Substitutions in a nanobody against an archaeal SUI1 homolog

The target was the protein translation factor SUI1 homolog from Nitrososphaeria: MLKRLDEDDVKITVQLDVIKRGKRVTTIKGFTNEEQIASTAHELKKSIGTGGTYKNGIIVLQGDHRSKVTDFLLSKGFDKDAIEVI

The starting nanobody, numbered sequentially along the chain: QVQLVETGGGLVQPGGSLKLSCAASGSIADFDYVGWYRQAPGKQRELVATMNFDGKTYSEDSVKGRFTISRDNAKNTVYLQMNSLKPEDTAVYYCNAFDFDEDWTSYWGQGTQVTVSS

Predicted complex (target, then binder):
Amino acid sequence: MLKRLDEDDVKITVQLDVIKRGKRVTTIKGFTNEEQIASTAHELKKSIGTGGTYKNGIIVLQGDHRSKVTDFLLSKGFDKDAIEVI
Amino acid sequence: QVQLVETGGGLVQPGGSLKLSCAASGSIADFDYVGWYRQAPGKQRELVATMNFDGKTYSEDSVKGRFTISRDNAKNTVYLQMNSLKPEDTAVYYCNAFDFDEDWTSYWGQGTQVTVSS
Repeated sequence: MLKRLDEDDVKITVQLDVIKRGKRVTTIKGFTNEEQIASTAHELKKSIGTGGTYKNGIIVLQGDHRSKVTDFLLSKGFDKDAIEVI
Repeated sequence: QVQLVETGGGLVQPGGSLKLSCAASGSIADFDYVGWYRQAPGKQRELVATMNFDGKTYSEDSVKGRFTISRDNAKNTVYLQMNSLKPEDTAVYYCNAFDFDEDWTSYWGQGTQVTVSS
């Protein structure tokens, strides 16, 4: 069952970030609902099979998973135009 | 332990500008992320902008193009330049620094009030 996404003003940013020691993480930002952030983080960790968490409104996944995260968000019914990948 | 202190808040008219500063007692270059959050009365604290270890930034959609995060590692200071201020930007602004390590250690300042009112 597809998740209904009828709020066109929701914009999700999927970002590759460099952290200390040259390591890379994928961050996901733009969710405003804490329960949505937590459930999304849980599903992403399970679907992608990588270490990750959420803190301070940011979902963080170890590694560069921008493509897989984008596919996940599209599969949940997010509008392509509501997803920014950077 | 790193202490963060925000300054630069105040009362400003719509359309005005403010520049917030966040002075750190230790090296901000050692954090994976530095950022700004804000909290309006009766609302949850929300992410405004971040800068990662390598200087790449993020700004939430409602402030994109108006607010710019920057930092000066030599001064251990993070900035938020706020332009074209709107009444909706009225909030306490908090500086934040954290690592994506096992403990997810983060530090917060005590906040500085920004009030946008005619």

All structures and binding outcomes here were computed predictions, and none was measured experimentally.

1. With p.Asp32Thr and p.Phe100Gly, the binder was expected to bind far less tightly. In the starting design, Asp32 in CDR1 had lain against target Ile19 and Lys20, hydrogen-bonding to the Lys20 backbone, while Phe100 in CDR3 covered target Ile19, Val25 and Val60. The variant had no reliable placement. Glycine offers no side chain to cover that hydrophobic patch, though either substitution could have been responsible.

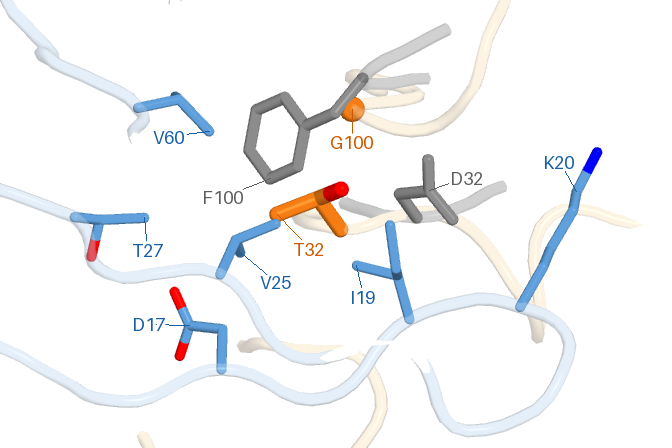
Binder p.Asp32Thr and p.Phe100Gly near target Ile19, Lys20, Val25 and Val60, with old side chains gray, new ones orange and target residues blue. Dashes in these pictures mark polar contacts in a single prediction; the discussion ignores those that don't recur across predictions.

2. Grafting p.Tyr33Glu and p.Thr50Ile onto the parent greatly loosened its predicted grip. Tyr33 in CDR1 had hydrogen-bonded to target Asp17, and a glutamate there would probably be repelled. The binder settled into a different pose, with Glu33 reaching target Lys45 and Thr53. Position 50 in CDR2 only grazed the target in either pose.

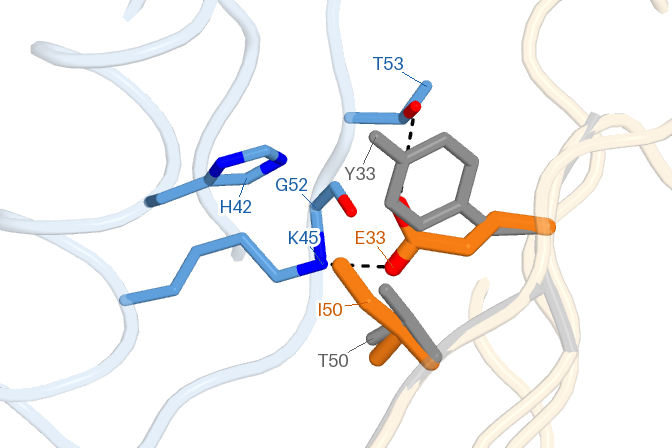
p.Tyr33Glu and p.Thr50Ile near target His42, Lys45 and Thr53, with the old binder overlaid on the new pose.

3. For p.Tyr33Asp with p.Phe100Trp, the prediction was weaker binding. The pose shifted again: Asp33 paired with target Lys45, and Trp100 lay across target Thr53 to Lys55, Ile58 and Val60. Both acids at position 33 had abandoned target Asp17, consistent with charge repulsion.

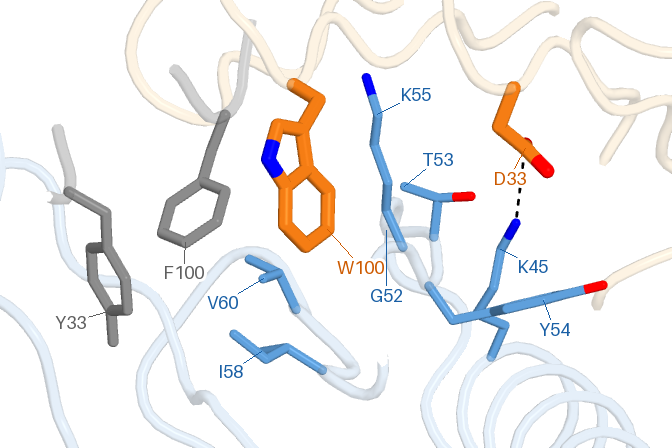
p.Phe100Trp and p.Tyr33Asp near target Lys45, Thr53, Tyr54, Lys55, Ile58 and Val60.

4. Had the binder taken on p.Asn52Ile and p.Tyr58Asp, the predicted result would have been a large loss of binding. These CDR2 substitutions removed Asn52's hydrogen-bonding amide beside target Asp17 and the Tyr58 ring that rested on target Thr13 and Lys29. No dependable pose emerged to separate their effects.

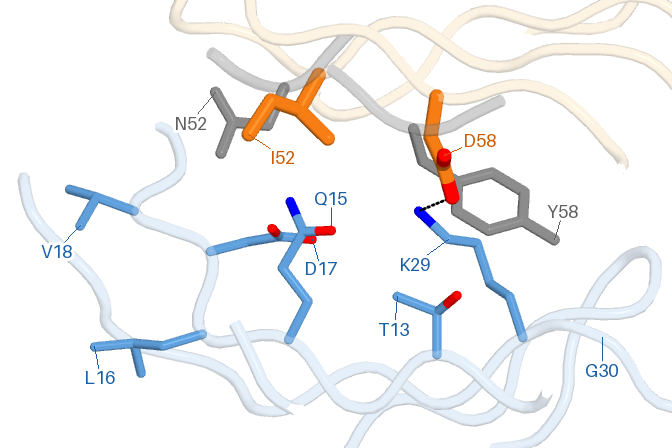
p.Tyr58Asp and p.Asn52Ile near target Thr13, Asp17 and Lys29.

5. With p.Asn52Ser and p.Phe100Leu, the binder was expected to bind more tightly, and this variant became the parent. Ser52 still touched target Asp17, without the hydrogen bond, and Leu100 kept phenylalanine's hydrophobic partners. Binder Tyr33 gained target Ile19, while the backbones of Asp54 and Thr57 bonded to target Val18 and Gln15. The smaller side chains may have let CDR2 settle closer to that strand.

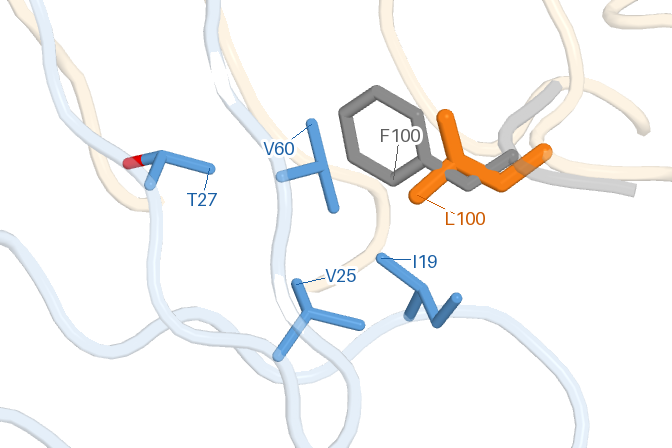
p.Phe100Leu near target Ile19, Val25, Thr27 and Val60.

6. Grafting p.Phe53Tyr and p.Asp54Gly onto the parent left its predicted grip about the same, so neither was kept. In CDR2, Tyr53 met target Ile19 and Lys20 as phenylalanine had. Gly54 lost the packing against target Val18 but retained the backbone hydrogen bond, which needs no side chain.

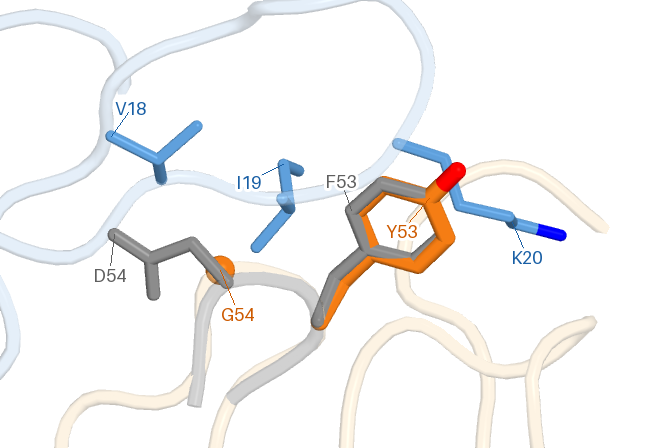
p.Phe53Tyr and p.Asp54Gly near target Val18, Ile19 and Lys20.

7. For p.Phe31Asn with p.Phe98Tyr, the predicted binding fell below the parent's. Position 31 in CDR1 lost its faint contact with target Lys20, and position 98 in CDR3 went from resting on target Ile58 to brushing it. Binder Trp104 also left target Tyr54, and Ser106 lost its hydrogen bond to target Asn56, suggesting a disturbed CDR3.

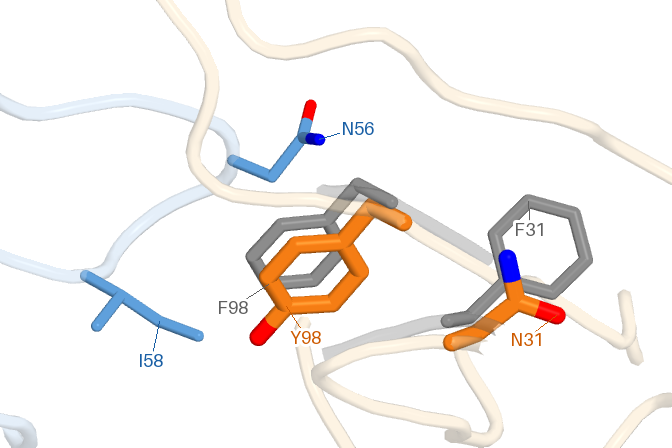
p.Phe98Tyr and p.Phe31Asn near target Asn56 and Ile58.

8. Had the binder taken on p.Phe98Val and p.Ser106Asp, the predicted result would have been stronger binding, and this became the new parent. Asp106 in CDR3 preserved serine's hydrogen bond to target Asn56 and added packing and a salt bridge with target Lys55. Binder Asp32 and Asp101 gained salt bridges to target Lys20. Charge pairing apparently outweighed Val98 losing target Ile58 and Leu100 losing target Ile19.

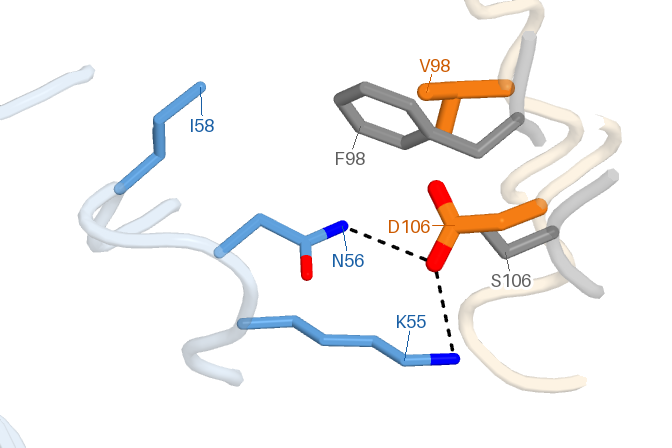
p.Ser106Asp and p.Phe98Val near target Lys55, Asn56 and Ile58.

9. With p.Ser52Arg and p.Asp101Trp, the binder was expected to bind far less tightly, and it found no credible pose. Asp101 in CDR3 had formed salt bridges with target Lys20 and Arg21, which tryptophan cannot do. Arginine might have complemented target Asp17, but was perhaps too bulky for serine's place.

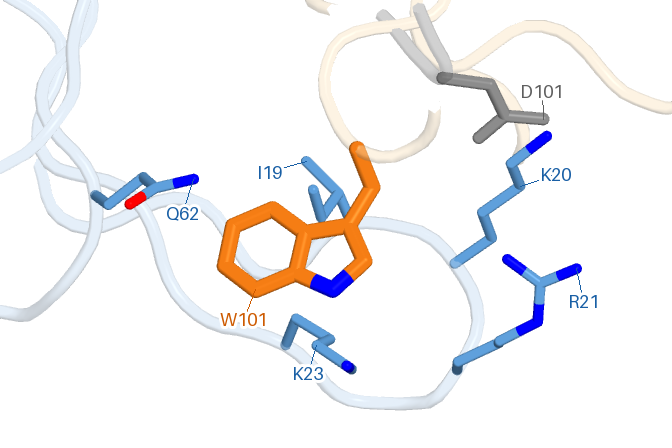
p.Asp101Trp near target Lys20, Arg21 and Lys23.

10. Grafting p.Phe31Gln and p.Asp32Val onto the parent sharply loosened its predicted grip and left the pose uncertain. Phe31 had only skimmed target Lys20, whereas Asp32 held it by both a salt bridge and a hydrogen bond. Valine's side chain can make neither, so it was the likelier cause.

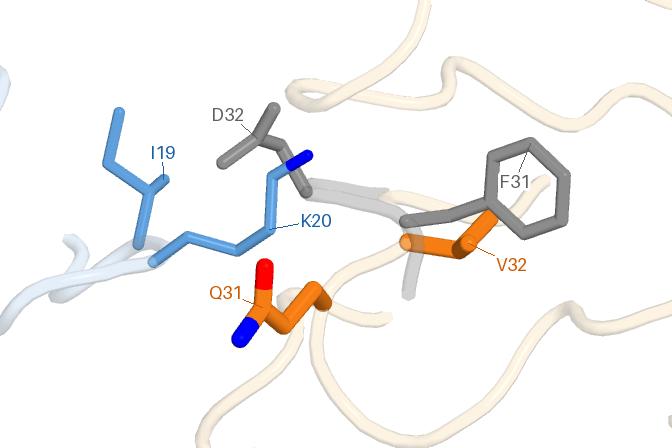
p.Asp32Val and p.Phe31Gln near target Ile19 and Lys20, with the variant overlaid on the earlier pose.

11. For p.Asp32Glu with p.Tyr58His, the prediction was much weaker binding. Glu32 kept the salt bridge to target Lys20 but lost the bond to its backbone, while His58 retained target Thr13 and Lys29. Binder Tyr33 and framework Leu47 lost target Ile19 and Ile58, respectively. The longer acid may have nudged the binder out of its seat.

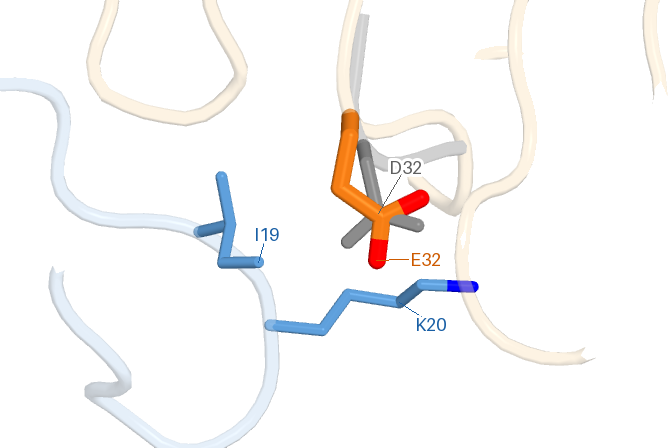
p.Asp32Glu near target Ile19 and Lys20.

12. Had the binder taken on p.Phe53Tyr and p.Asp106Ser, the predicted result would have been a loss of binding. Tyr53 kept the same contacts, and Ser106 still bonded to target Asn56 but gave up target Lys55. Since Tyr53 had appeared tolerated in variant 6, the missing salt bridge was the more plausible explanation.

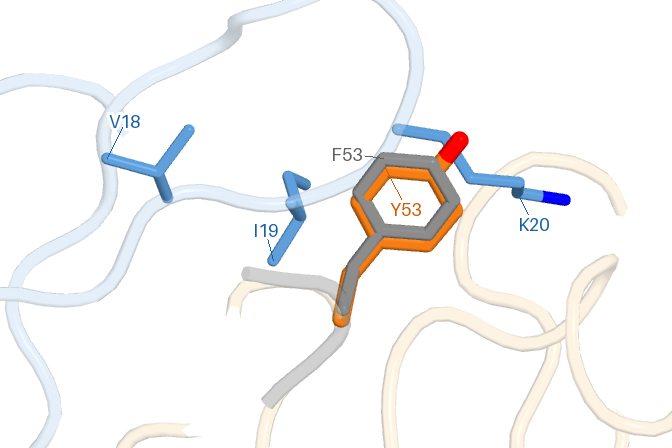
p.Phe53Tyr near target Val18, Ile19 and Lys20.

13. With p.Asp32Glu and p.Trp104His, the binder was expected to bind much less tightly. This time Glu32 reproduced aspartate's contacts. Trp104 in CDR3 had spread over target Thr53, Lys55, Ile58 and Val60, but the smaller, more polar His104 made only a backbone hydrogen bond to Lys55. That lost cover probably mattered, although both Glu32 variants also lost binder Tyr33's contact with target Ile19.

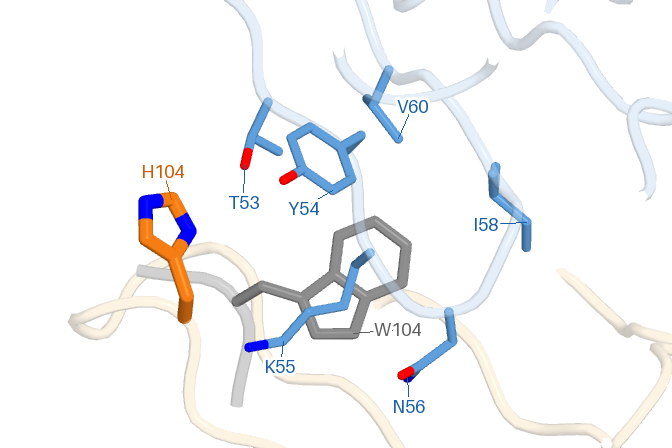
p.Trp104His near target Thr53, Lys55, Ile58 and Val60.

14. Grafting p.Ser52Phe and p.Tyr58Asn onto the parent greatly weakened its predicted hold. Phe52 reached target Asp17, Ile19 and Thr27, but binder Tyr33 lost Asp17 and Ile19, as though crowded out by the new ring. Asn58 made only glancing contacts where tyrosine had rested on target Thr13 and Lys29.

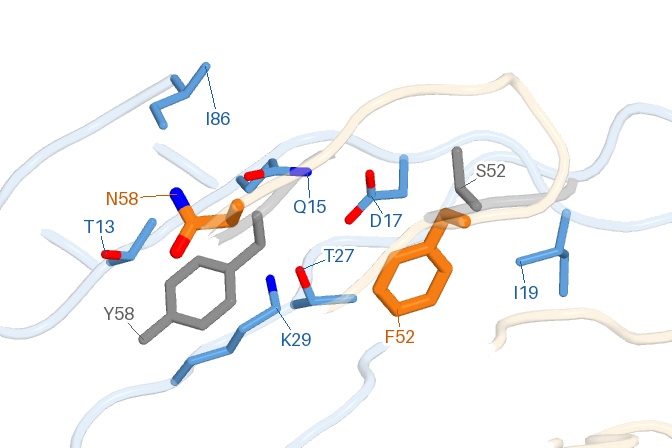
p.Tyr58Asn and p.Ser52Phe near target Thr13, Asp17, Ile19, Thr27 and Lys29.

15. For p.Thr50Tyr with p.Lys56Trp, the predicted binding was weaker than the parent's. Tyr50 turned a marginal position into one hydrogen-bonded to target Asp17, Thr27 and Lys29. However, Lys56 in CDR2 had bonded to the backbone of target Leu16 and Ile86, and Trp56 merely brushed the surface. Losing the lysine's amino group may have masked a benefit from Tyr50, which was never tried alone.

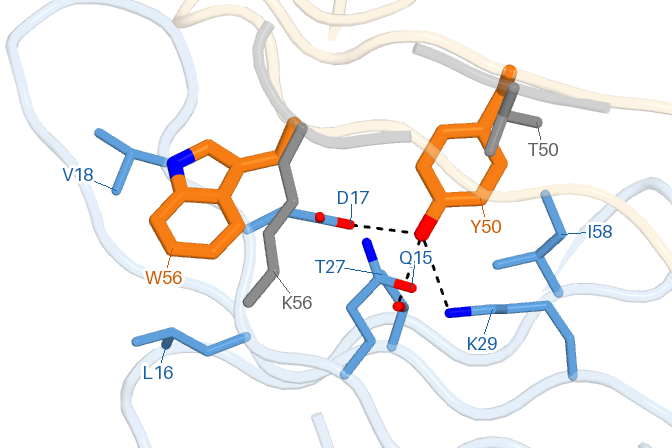
p.Thr50Tyr and p.Lys56Trp near target Leu16, Asp17, Thr27 and Lys29.

16. Had the binder taken on p.Tyr33Leu and p.Tyr58Asp, the predicted result would have been reduced binding. Leu33, lacking tyrosine's reach and hydroxyl, made no lasting contact. Asp58 gained a salt bridge to target Lys29 but sat near the like-charged target Glu84, possibly offsetting the gain. Binder Lys56 and Thr57 also lost hydrogen bonds to target Ile86 and Gln15.

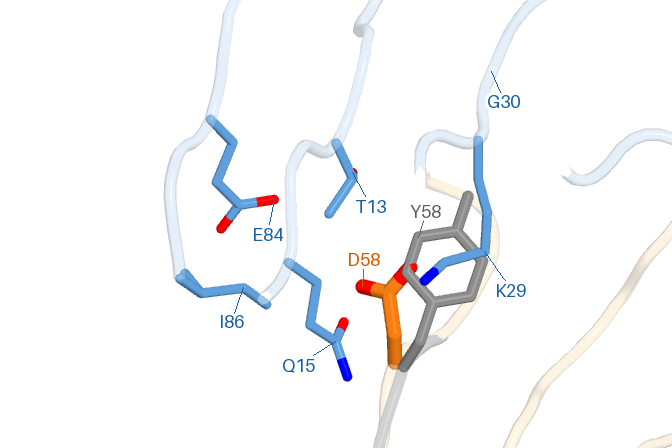
p.Tyr58Asp near target Thr13, Lys29 and Glu84.

17. With p.Tyr58Met and p.Asp101Gln, the binder was expected to bind far less tightly. Met58 kept tyrosine's partners and added target Gln15, yet binder Lys56 and Thr57 lost the same bonds as in variant 16. Neutral Gln101 gave up the salt bridges to target Lys20 and Arg21, likely a substantial part of the cost.

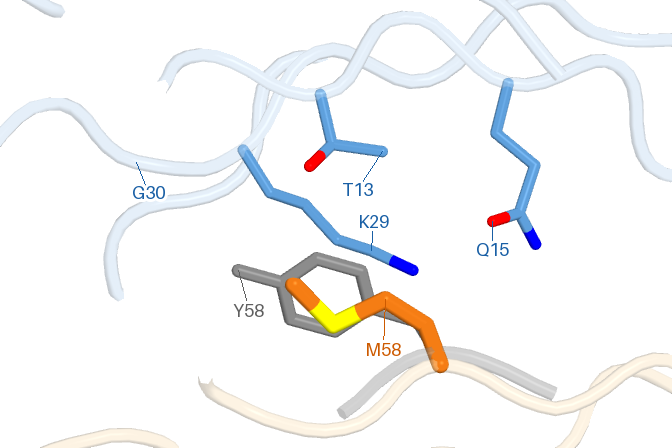
p.Tyr58Met near target Thr13, Gln15 and Lys29.

18. Grafting p.Phe31Leu and p.Ser52Ala onto the parent left its predicted grip essentially unchanged, and the parent was retained. Leu31 skimmed target Lys20 as before, and Ala52 touched target Asp17 like serine. Small size therefore seemed more important than a hydroxyl at position 52.

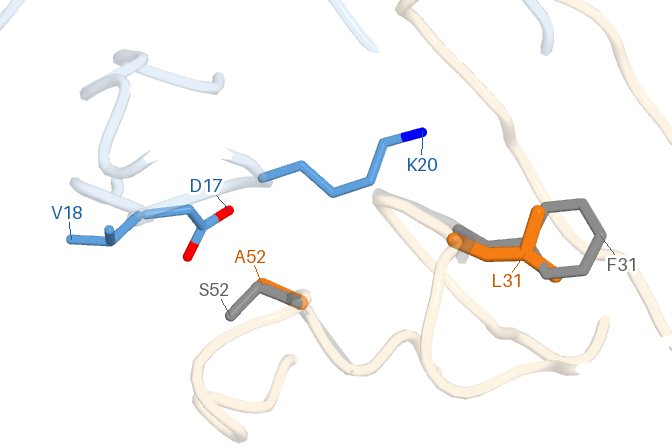
p.Ser52Ala and p.Phe31Leu near target Asp17, Val18 and Lys20.

The best design was variant 8, carrying p.Asn52Ser, p.Phe98Val, p.Phe100Leu and p.Ser106Asp. It had a confidently modelled interface and was predicted to bind far better than the start: QVQLVETGGGLVQPGGSLKLSCAASGSIADFDYVGWYRQAPGKQRELVATMSFDGKTYSEDSVKGRFTISRDNAKNTVYLQMNSLKPEDTAVYYCNAVDLDEDWTDYWGQGTQVTVSS

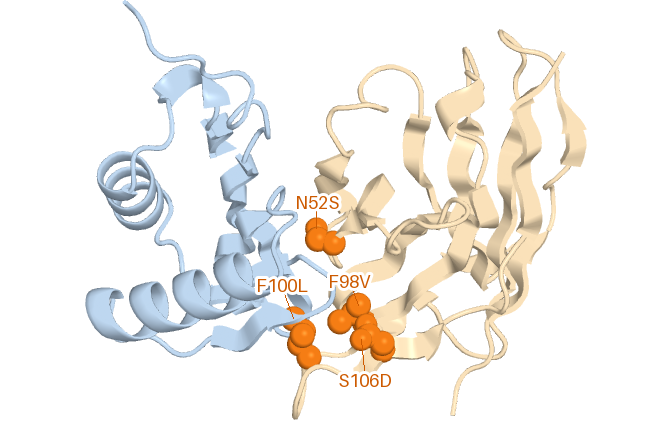
The final complex, with the target pale blue, the binder pale orange and side chains differing from the start as orange spheres.

Because substitutions came in pairs, preferences at single positions remained inferences. The predictions favored acids facing the target's basic residues: binder Asp32, Asp99 and Asp101 around target Lys20, Asp101 also reaching Arg21, and Asp106 beside Lys55. They favored a broad aromatic at binder 104 over target Ile58 and Val60, and Tyr33 spanning target Asp17 and Ile19.

In CDR2, the predictions favored serine or alanine at 52, an aromatic at 53, Lys56 bonding to the target backbone, and Tyr58 over target Thr13 and Lys29. The framework also contributed, with binder Tyr37 and Trp108 on target Asn56, Leu47 on Lys29 and Ile58, and Lys64 paired with Glu84. Changes to avoid, on these predictions, were an acid at binder 33, bulk at 52, any tested replacement of Asp32 (even glutamate), Tyr58 or Trp104, and loss of charge at 56, 101 or 106.